# Antibody Fv variants against acyl carrier protein

The target is acyl carrier protein from Pseudomonadota.

Target sequence: MEFDKNAIKEICLRVIEMEEDEIGMDEEFRSFSHIDSLKALDLMTEIERHFQIKLPEKILREFETINGVIAAVERHVSAETMVS

Starting Fv, with heavy chain (HC) and light chain (LC) each numbered sequentially: VH: DVQLQESGPSLVKPSQTLSLTCSVTGDSISSDGWSWIRKFPGNRLEYMGYVSAFGIAYYNPSLKSRISITRDTSKNQYYLDLNSVTTEDTATYYCANSRLDYWGQGTLVTVSA VL: DIVLTQSPATLSVTPGNSVSLSCRASQSIDKRLHWYQQKSHESPRLLIKYADILESGIPSRFSGSGSGTDFTLSINSVETEDFGMYFCQQSYGPDYTFGGGTKLEIK

Co-folded model of the target and the binder:
């Protein structure tokens, strides 16, 4: 299965309500005052629905940048595959 | 700002396909996912499924063989098709966004011979 | 299949008094529990997200608490406009489910 990093990027941009040229892939979400903890919860939910997976709430600690989200989700998906 | 409005028949005969439209205004349907929920007589709510911002559908397993949720981004509408209905499908049908914070007004669909 | 059990089925209250409504999940769902109000002839209205986050535009007399399996919606000093149905809903997995509802009515 090819892991769709671009889908995660697009989900991030849509949930945080920003265009691609308004935020860098490693730019911290907390530097933008309109991005709050509710958007982080919504982001987790949207990713869960896209990949049809469950993410632990603790993963939110890693949702600091778009690349951080991609890496955290990729790690979680890899761990679930190894268990099954 | 986002508004949803259901439209479609109020009466459908058994074995037919129930087809509903949700018209969305105030935002593009490409910017969110969009759900169908129904409320049976007796106040029981059932989540039917959704179509994602990418056009990918997810269906409640209890309905999976009979349900289709699709969208038309050029019309800013999304659709419910429920095949082979019975009287047990009589309900008020709601469209809503993926997070369920915007809901349409609901439309009562009665399935009766 | 995650079952949400709401209690009581009906709760009678005099305006001005405070109430708590219960929602219990058949398994842990972390804080992925949301509360809705539905008045007669209206669509559901989101009140509380993720167990304890108040939706924008909802009066502060509403609050939520809980995590895991036991969740509570509290209404401080009930007003006449608050009577109606209340539903909990879980988003722990893709198969969203709703509780059976609690009817809040005037005593």
């Amino acid at each position: 299965m090819e892991f769709d990093k671009n889908a995660i990027k697009e989900i991030c941009l849509r949930v945080i309500e920003m265009e691609e040229d308004e935020i860098g892939m490693d730019e911290e979400f907390r530097s933008f005052s309109h991005i709050d903890s509710l958007k982080a919860l919504d982001l987790m939910t949207e990713i869960e629905r896209h990949f049809q997976i469950k993410l632990p709430e603790k993963i939110l600690r890693e949702f600091e940048t778009i690349n951080g989200v991609i890496a955290a989700v990729e790690r979680h998906v890899s761990a679930e595959t190894m268990v099954s | 700002d986002v508004q949803l409005q259901e439209s479609g028949p109020s009466l459908v005969k058994p074995s037919q396909t129930l087809s509903l439209t949700c018209s969305v205004t105030g935002d593009s349907i490409s910017s969110d996912g969009w759900s169908w929920i129904r409320k049976f007589p007796g106040n029981r709510l059932e989540y039917m499924g959704y179509v994602s911002a990418f056009g990918i559908a997810y269906y409640n397993p209890s309905l999976k063989s009979r349900i289709s949720i699709t969208r038309d981004t050029s019309k800013n509408q999304y659709y419910l098709d429920l095949n082979s209905v019975t009287t047990e499908d009589t309900a008020t049908y709601y469209c809503a966004n993926s997070r369920l914070d915007y809901w349409g007004q609901g439309t009562l669909v009665t399935v009766s011979a | 299949d995650i079952v949400l059990t709401q209690s009581p089925a009906t709760l009678s209250v005099t305006p001005g008094n405070s109430v708590s409504l219960s929602c219990r999940a058949s398994q842990s769902i972390d804080k992925r529990l949301h509360w809705y109000q539905q008045k007669s002839h209206e669509s559901p209205r989101l009140l509380i997200k993720y167990a304890d986050i108040l939706e924008s535009g909802i009066p502060s007399r509403f609050s939520g608490s809980g995590s895991g399996t036991d969740f509570t919606l509290s209404i401080n000093s009930v007003e006449t406009e608050d009577f109606g149905m209340y539903f909990c809903q879980q988003s722990y997995g893709p198969d969203y489910t709703f509780g059976g509802g609690t009817k809040l009515e005037i005593k």

All structures and effects on binding here are computed predictions, not measurements.

## 1. LC R32K and LC Y92D

In CDR-L1, LC R32 touches target M44, forms a salt bridge with E48 and hydrogen-bonds to the L55 backbone. LC Y92, in CDR-L3, rests against target K54. Applying LC R32K and Y92D yields a looser predicted binder than the starting design, which remains the reference.

LC K32 keeps both polar contacts but loses target M44, while LC D92 adds a salt bridge to target K54. The new charge pair may not repay the loss of larger packing surfaces.

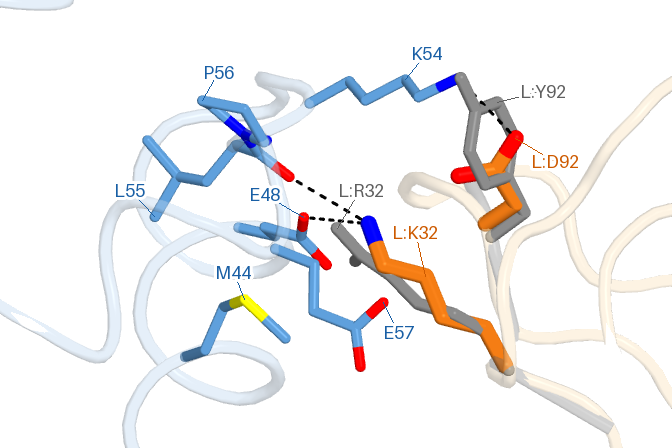
LC R32K and Y92D near target M44, E48, K54 and L55, with old side chains gray, new ones orange and target residues blue. The close-ups each come from a single predicted structure, whose polar contacts are dashed; a bond that most other predictions lack is treated as absent in the text.

## 2. HC Y58T and LC Y96D

HC Y58, in CDR-H2, lies against target loop residue Q52, and LC Y96, in CDR-L3, against helical R49. Predicted binding for the HC Y58T, LC Y96D variant is far weaker than for the reference.

The variant has no reliable placement on the target. Removing two aromatic rings probably costs too much packing, even though aspartate could in principle pair with target R49.

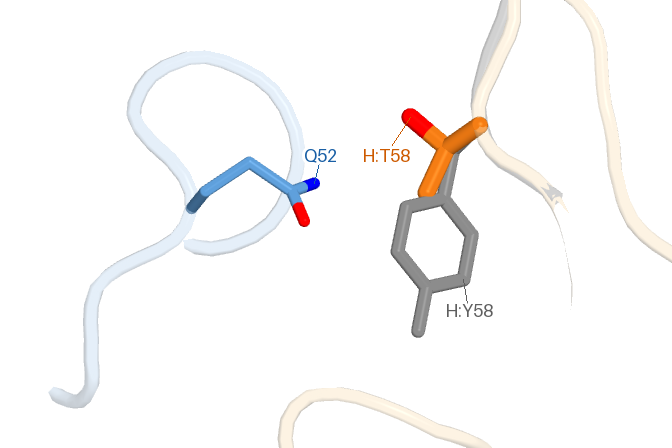
HC Y58T near target Q52, overlaid on the earlier design's pose.

## 3. LC I29A and LC Y96L

LC I29, in CDR-L1, makes no consistent target contact, while LC Y96 meets target R49. Swap in LC I29A and Y96L, and the Fv is expected to end up a much weaker binder.

Again no dependable complex emerges. Both variants lacking a ring at LC 96 fare badly, suggesting that target R49 favors an aromatic neighbor, though shrinking LC I29 could also unsettle its loop.

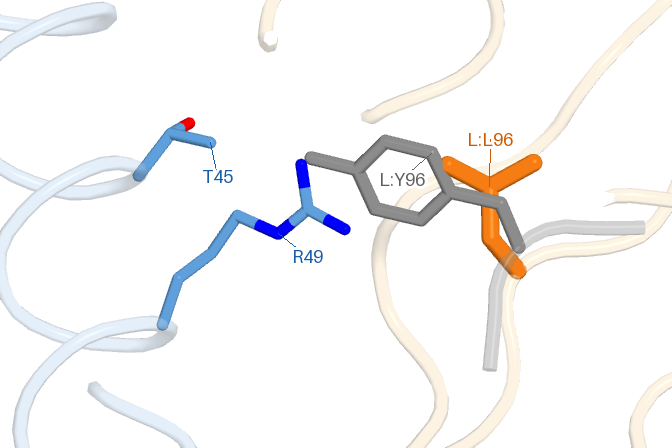
LC Y96L near target T45 and R49, overlaid on the earlier design's pose.

## 4. LC K31S and LC Y96W

LC K31 only grazes target E57, and LC Y96 sits against target R49. Carrying LC K31S and Y96W, the binder is predicted to attach more firmly, and this variant becomes the reference.

LC S31 makes a backbone hydrogen bond to target E57. LC W96 stays on target R49, which gains packing from HC Y47 but loses a hydrogen bond to the HC S98 backbone. A broader ring plausibly suits arginine's flat, charged end, but either substitution could supply the gain.

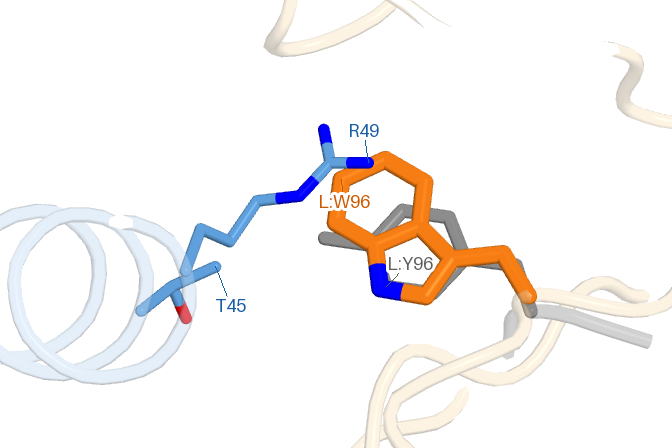
LC Y96W beside target T45 and R49.

## 5. HC Y58F and LC Y50E

HC Y58 now hydrogen-bonds to the target H50 backbone as well as touching Q52. LC Y50, in CDR-L2, covers target L38, L41 and D42, and hydrogen-bonds to D42, T45 and the L41 backbone. With HC Y58F and LC Y50E, predicted affinity is lost, so the reference stands.

HC F58 still packs but has no hydroxyl for the bond. LC E50 retains only target L41. A carboxylate is probably a poor match for this helical patch of leucines and an aspartate.

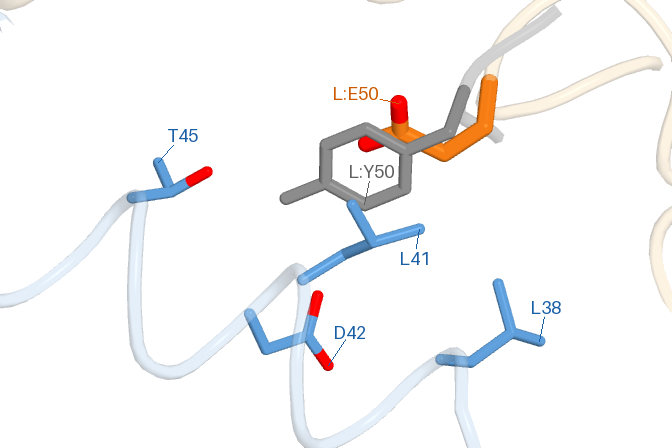
LC Y50E beside target L38, L41, D42 and T45.

## 6. HC Y58Q and LC R32S

HC Y58 contacts target H50 and Q52. LC R32 reaches target M44 and L55 and forms salt bridges with E48 and E57, but lies near positively charged K54. Swapping in HC Y58Q and LC R32S leaves an about equally good predicted binder, and neither is kept.

HC Q58 packs against target Q52 and hydrogen-bonds to it, while LC S32 has no lasting contact. The new bond and relief of repulsion may offset the losses, or LC R32 may matter less than its contacts suggest.

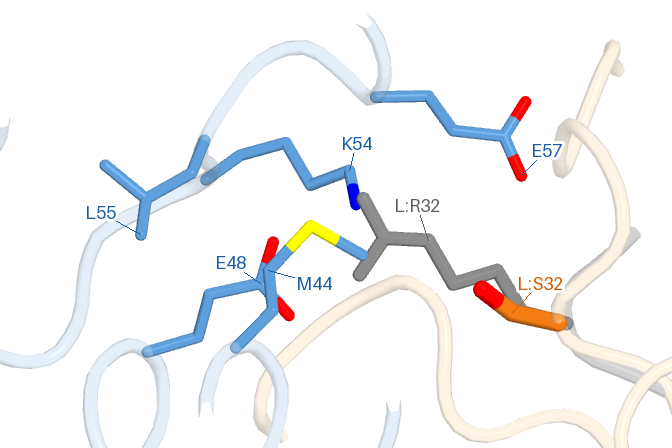
LC R32S near target M44, E48, K54, L55 and E57.

## 7. LC D30E

LC D30, in CDR-L1, forms a salt bridge with target K54 and rests against the similarly charged E57. Applied alone, LC D30E yields a tighter predicted binder and the new reference.

LC E30 remains against target E57 and gives up the salt bridge. Its extra methylene may let the carboxylate settle more comfortably, but the contacts do not explain the gain.

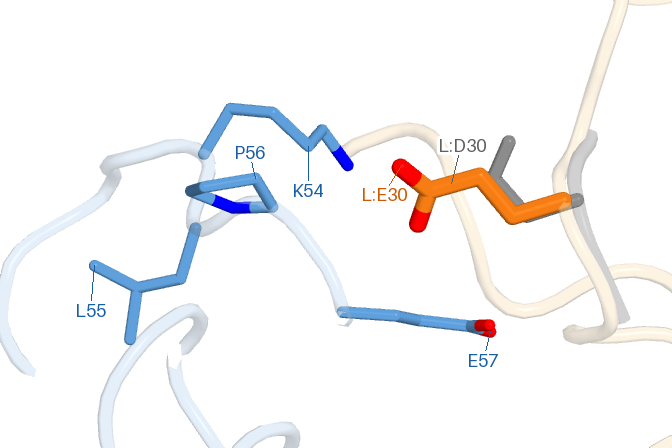
LC D30E beside target K54, L55, P56 and E57.

## 8. HC F54L and HC Y58K

HC F54, in CDR-H2, sits among target helix residues A7, E10, I11 and H50, and HC Y58 touches target Q52. Modelled binding strength for the HC F54L, Y58K variant is far below that of the reference.

HC K58 still reaches target Q52, but HC L54 merely brushes H50. Leucine appears unable to fill the site as the ring does, although the lysine may share the blame.

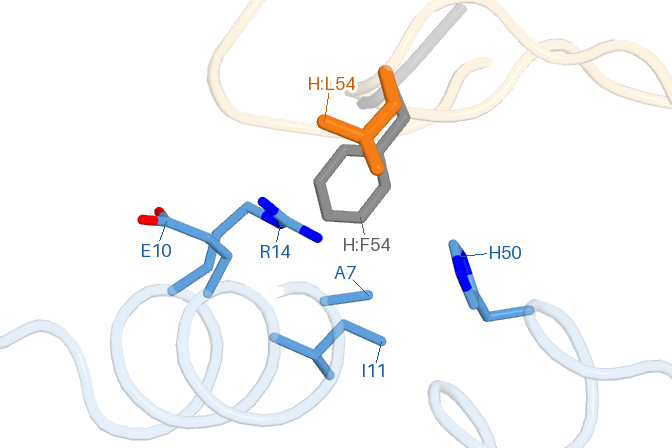
HC F54L near target A7, E10, I11, R14 and H50.

## 9. LC S31Q

LC S31 hydrogen-bonds to target E57 through both backbone and side chain. Swap in LC S31Q and the predicted result is a weaker binder, leaving the reference unchanged.

LC Q31 hardly reaches target E57, and neighboring LC R32 loses its salt bridge to that residue. Like the original lysine, glutamine seems too long for the close approach that serine allows.

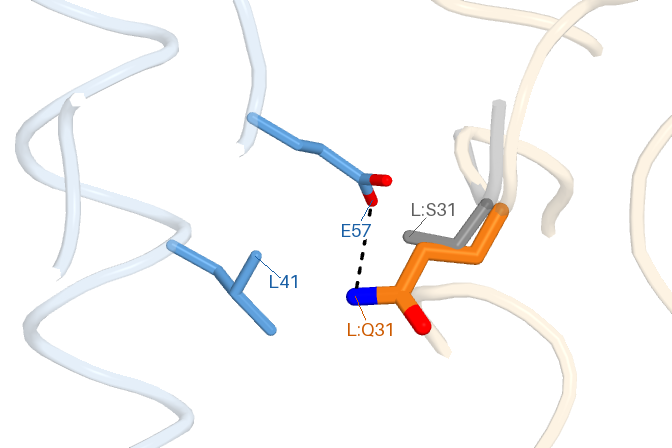
LC S31Q near target L41 and E57.

## 10. HC R99H and LC Y92L

HC R99, in CDR-H3, originally paired with target E46 but in the reference only packs against D42. LC Y92 lies on target K54. Carrying HC R99H and LC Y92L, the binder is expected to hold the target more firmly, and both substitutions enter the reference.

HC H99 fits against target D42, T45 and E46 and hydrogen-bonds to E46, while LC L92 keeps the K54 contact. Elsewhere, HC Y58, HC S98 and LC E30 pick up hydrogen bonds. The compact ring may fit this helix better than arginine, though its contribution is not isolated.

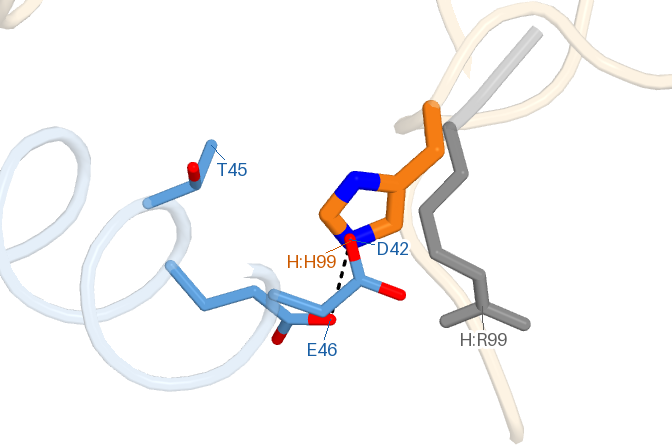
HC R99H beside target D42, T45 and E46.

## 11. LC E30R and LC P94V

LC E30 now packs against target E57 and hydrogen-bonds to its backbone. LC P94, in CDR-L3, touches target Q52. As a result of LC E30R and P94V, much predicted affinity is lost, and neither is retained.

LC R30 still touches target E57 but bonds to the L55 backbone instead, and LC V94 stays on target Q52. LC S31 loses its backbone bond to target E57, and HC Y58 its bond to target H50. Reversing the charge creates no salt bridge, and the substitutions may shift the binder's seating.

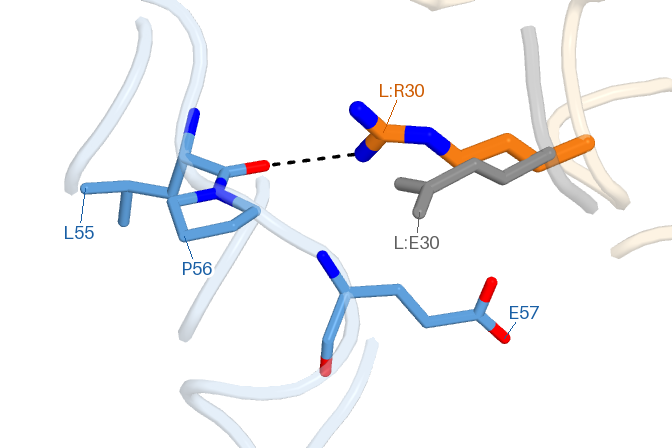
LC E30R beside target L55, P56 and E57.

## 12. LC P94S

LC P94 rests on target Q52. Swapping in LC P94S leaves predicted binding about level with the reference, so proline stays.

LC S94 only skims target E48, R49 and Q52, and the HC S98 backbone bond to target R49 disappears. Proline's packing here is apparently dispensable.

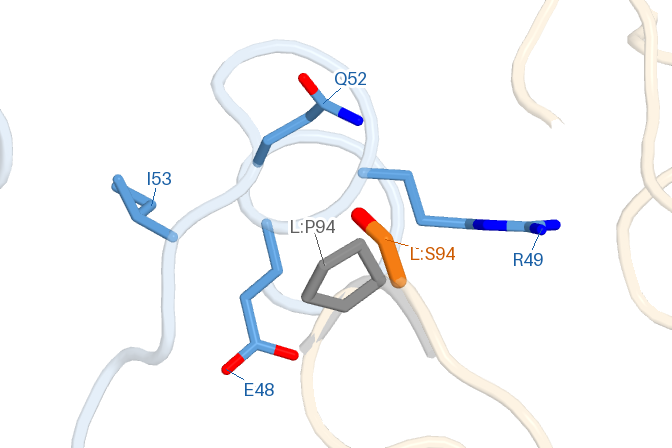
LC P94S near target E48, R49, Q52 and I53.

## 13. LC E30L

LC E30 bonds to the target E57 backbone despite their like charges. LC E30L yields a far looser predicted binder and is not kept.

LC L30 still packs on target E57, but its hydrogen bond is gone, as are the LC S31 backbone bond and LC R32 packing with that residue. Glutamate may help position CDR-L1 as a whole, which would outweigh the repulsion.

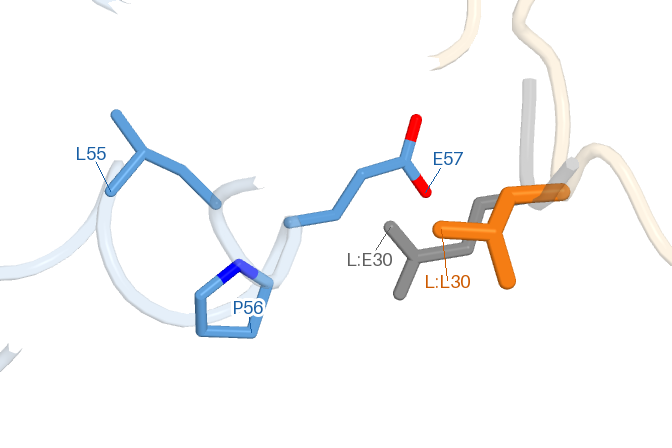
LC E30L beside target L55, P56 and E57.

## 14. HC F54R and LC L92P

HC F54 occupies the site lined by target A7, E10, I11 and H50, and LC L92 lies along target K54. Computed binding for the HC F54R, LC L92P variant falls far short of the reference.

No trustworthy binding arrangement is found. Arginine would bring charge into a partly nonpolar site, and proline could distort CDR-L3, so either may be responsible.

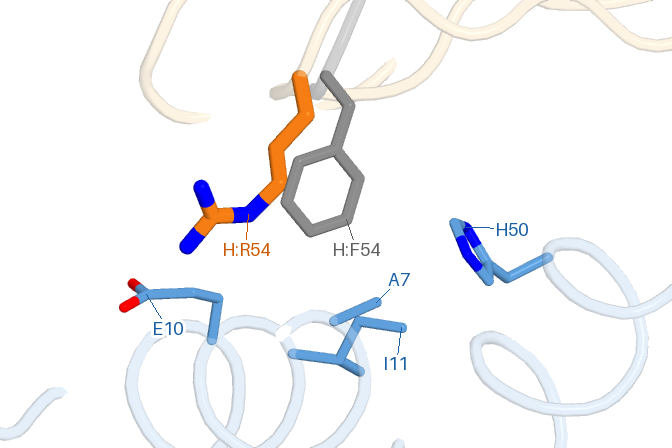
HC F54R near target A7, E10, I11 and H50, overlaid on the earlier design's pose.

## 15. HC S98W and LC L92Y

HC S98, in CDR-H3, makes a backbone hydrogen bond to target R49, and LC L92 touches target K54. Swap in HC S98W and LC L92Y, and the Fv ends up a much weaker predicted binder, so the reference holds.

HC W98 packs against target T45 and E46 but loses the R49 bond, and HC H99 no longer touches target T45. LC Y92 still meets target K54. Since earlier references carried this tyrosine, crowding by tryptophan is the likelier cause.

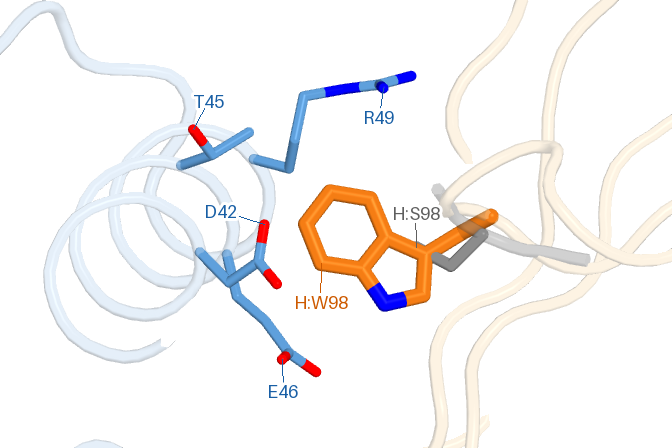
HC S98W beside target D42, T45, E46 and R49.

## What the predictions favor

The best design is variant 10, carrying HC R99H and LC D30E, K31S, Y92L and Y96W. It is predicted to bind far better than the starting Fv, with a confidently modelled interface.

Final sequence: VH: DVQLQESGPSLVKPSQTLSLTCSVTGDSISSDGWSWIRKFPGNRLEYMGYVSAFGIAYYNPSLKSRISITRDTSKNQYYLDLNSVTTEDTATYYCANSHLDYWGQGTLVTVSA VL: DIVLTQSPATLSVTPGNSVSLSCRASQSIESRLHWYQQKSHESPRLLIKYADILESGIPSRFSGSGSGTDFTLSINSVETEDFGMYFCQQSLGPDWTFGGGTKLEIK

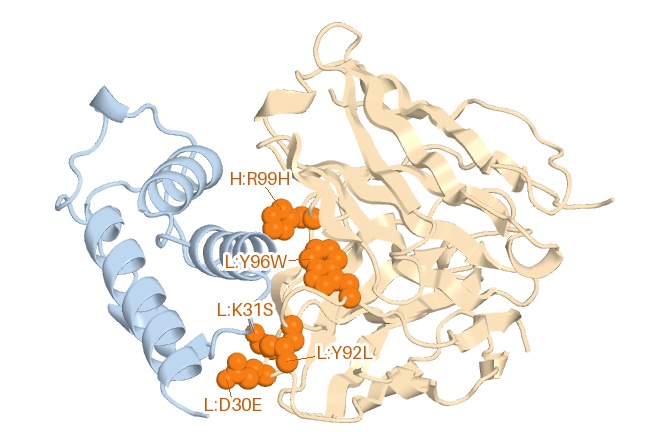
The final complex, with the target pale blue, the binder pale orange and side chains that differ from the start as orange spheres.

The predictions favor rings against the target's helices: phenylalanine at HC 54 for target A7, E10, I11 and H50, tyrosine at LC 50 for target L38 to T45, and tryptophan at LC 96 for target R49. Histidine at HC 99 appears to suit target D42, T45 and E46, with a small residue beside it at HC 98. These preferences all rest on paired substitutions.

Single substitutions give clearer evidence around target E57, favoring glutamate at LC 30 and a short, hydrogen-bonding serine at LC 31. Leucine at LC 92 serves against target K54. LC 94 tolerates serine, and HC Y58Q with LC R32S is tolerated as a pair.

The predictions argue against removing the rings at HC 54, LC 50 and LC 96, adding bulk at HC 98 or LC 31, and replacing LC E30 merely because a like charge lies nearby.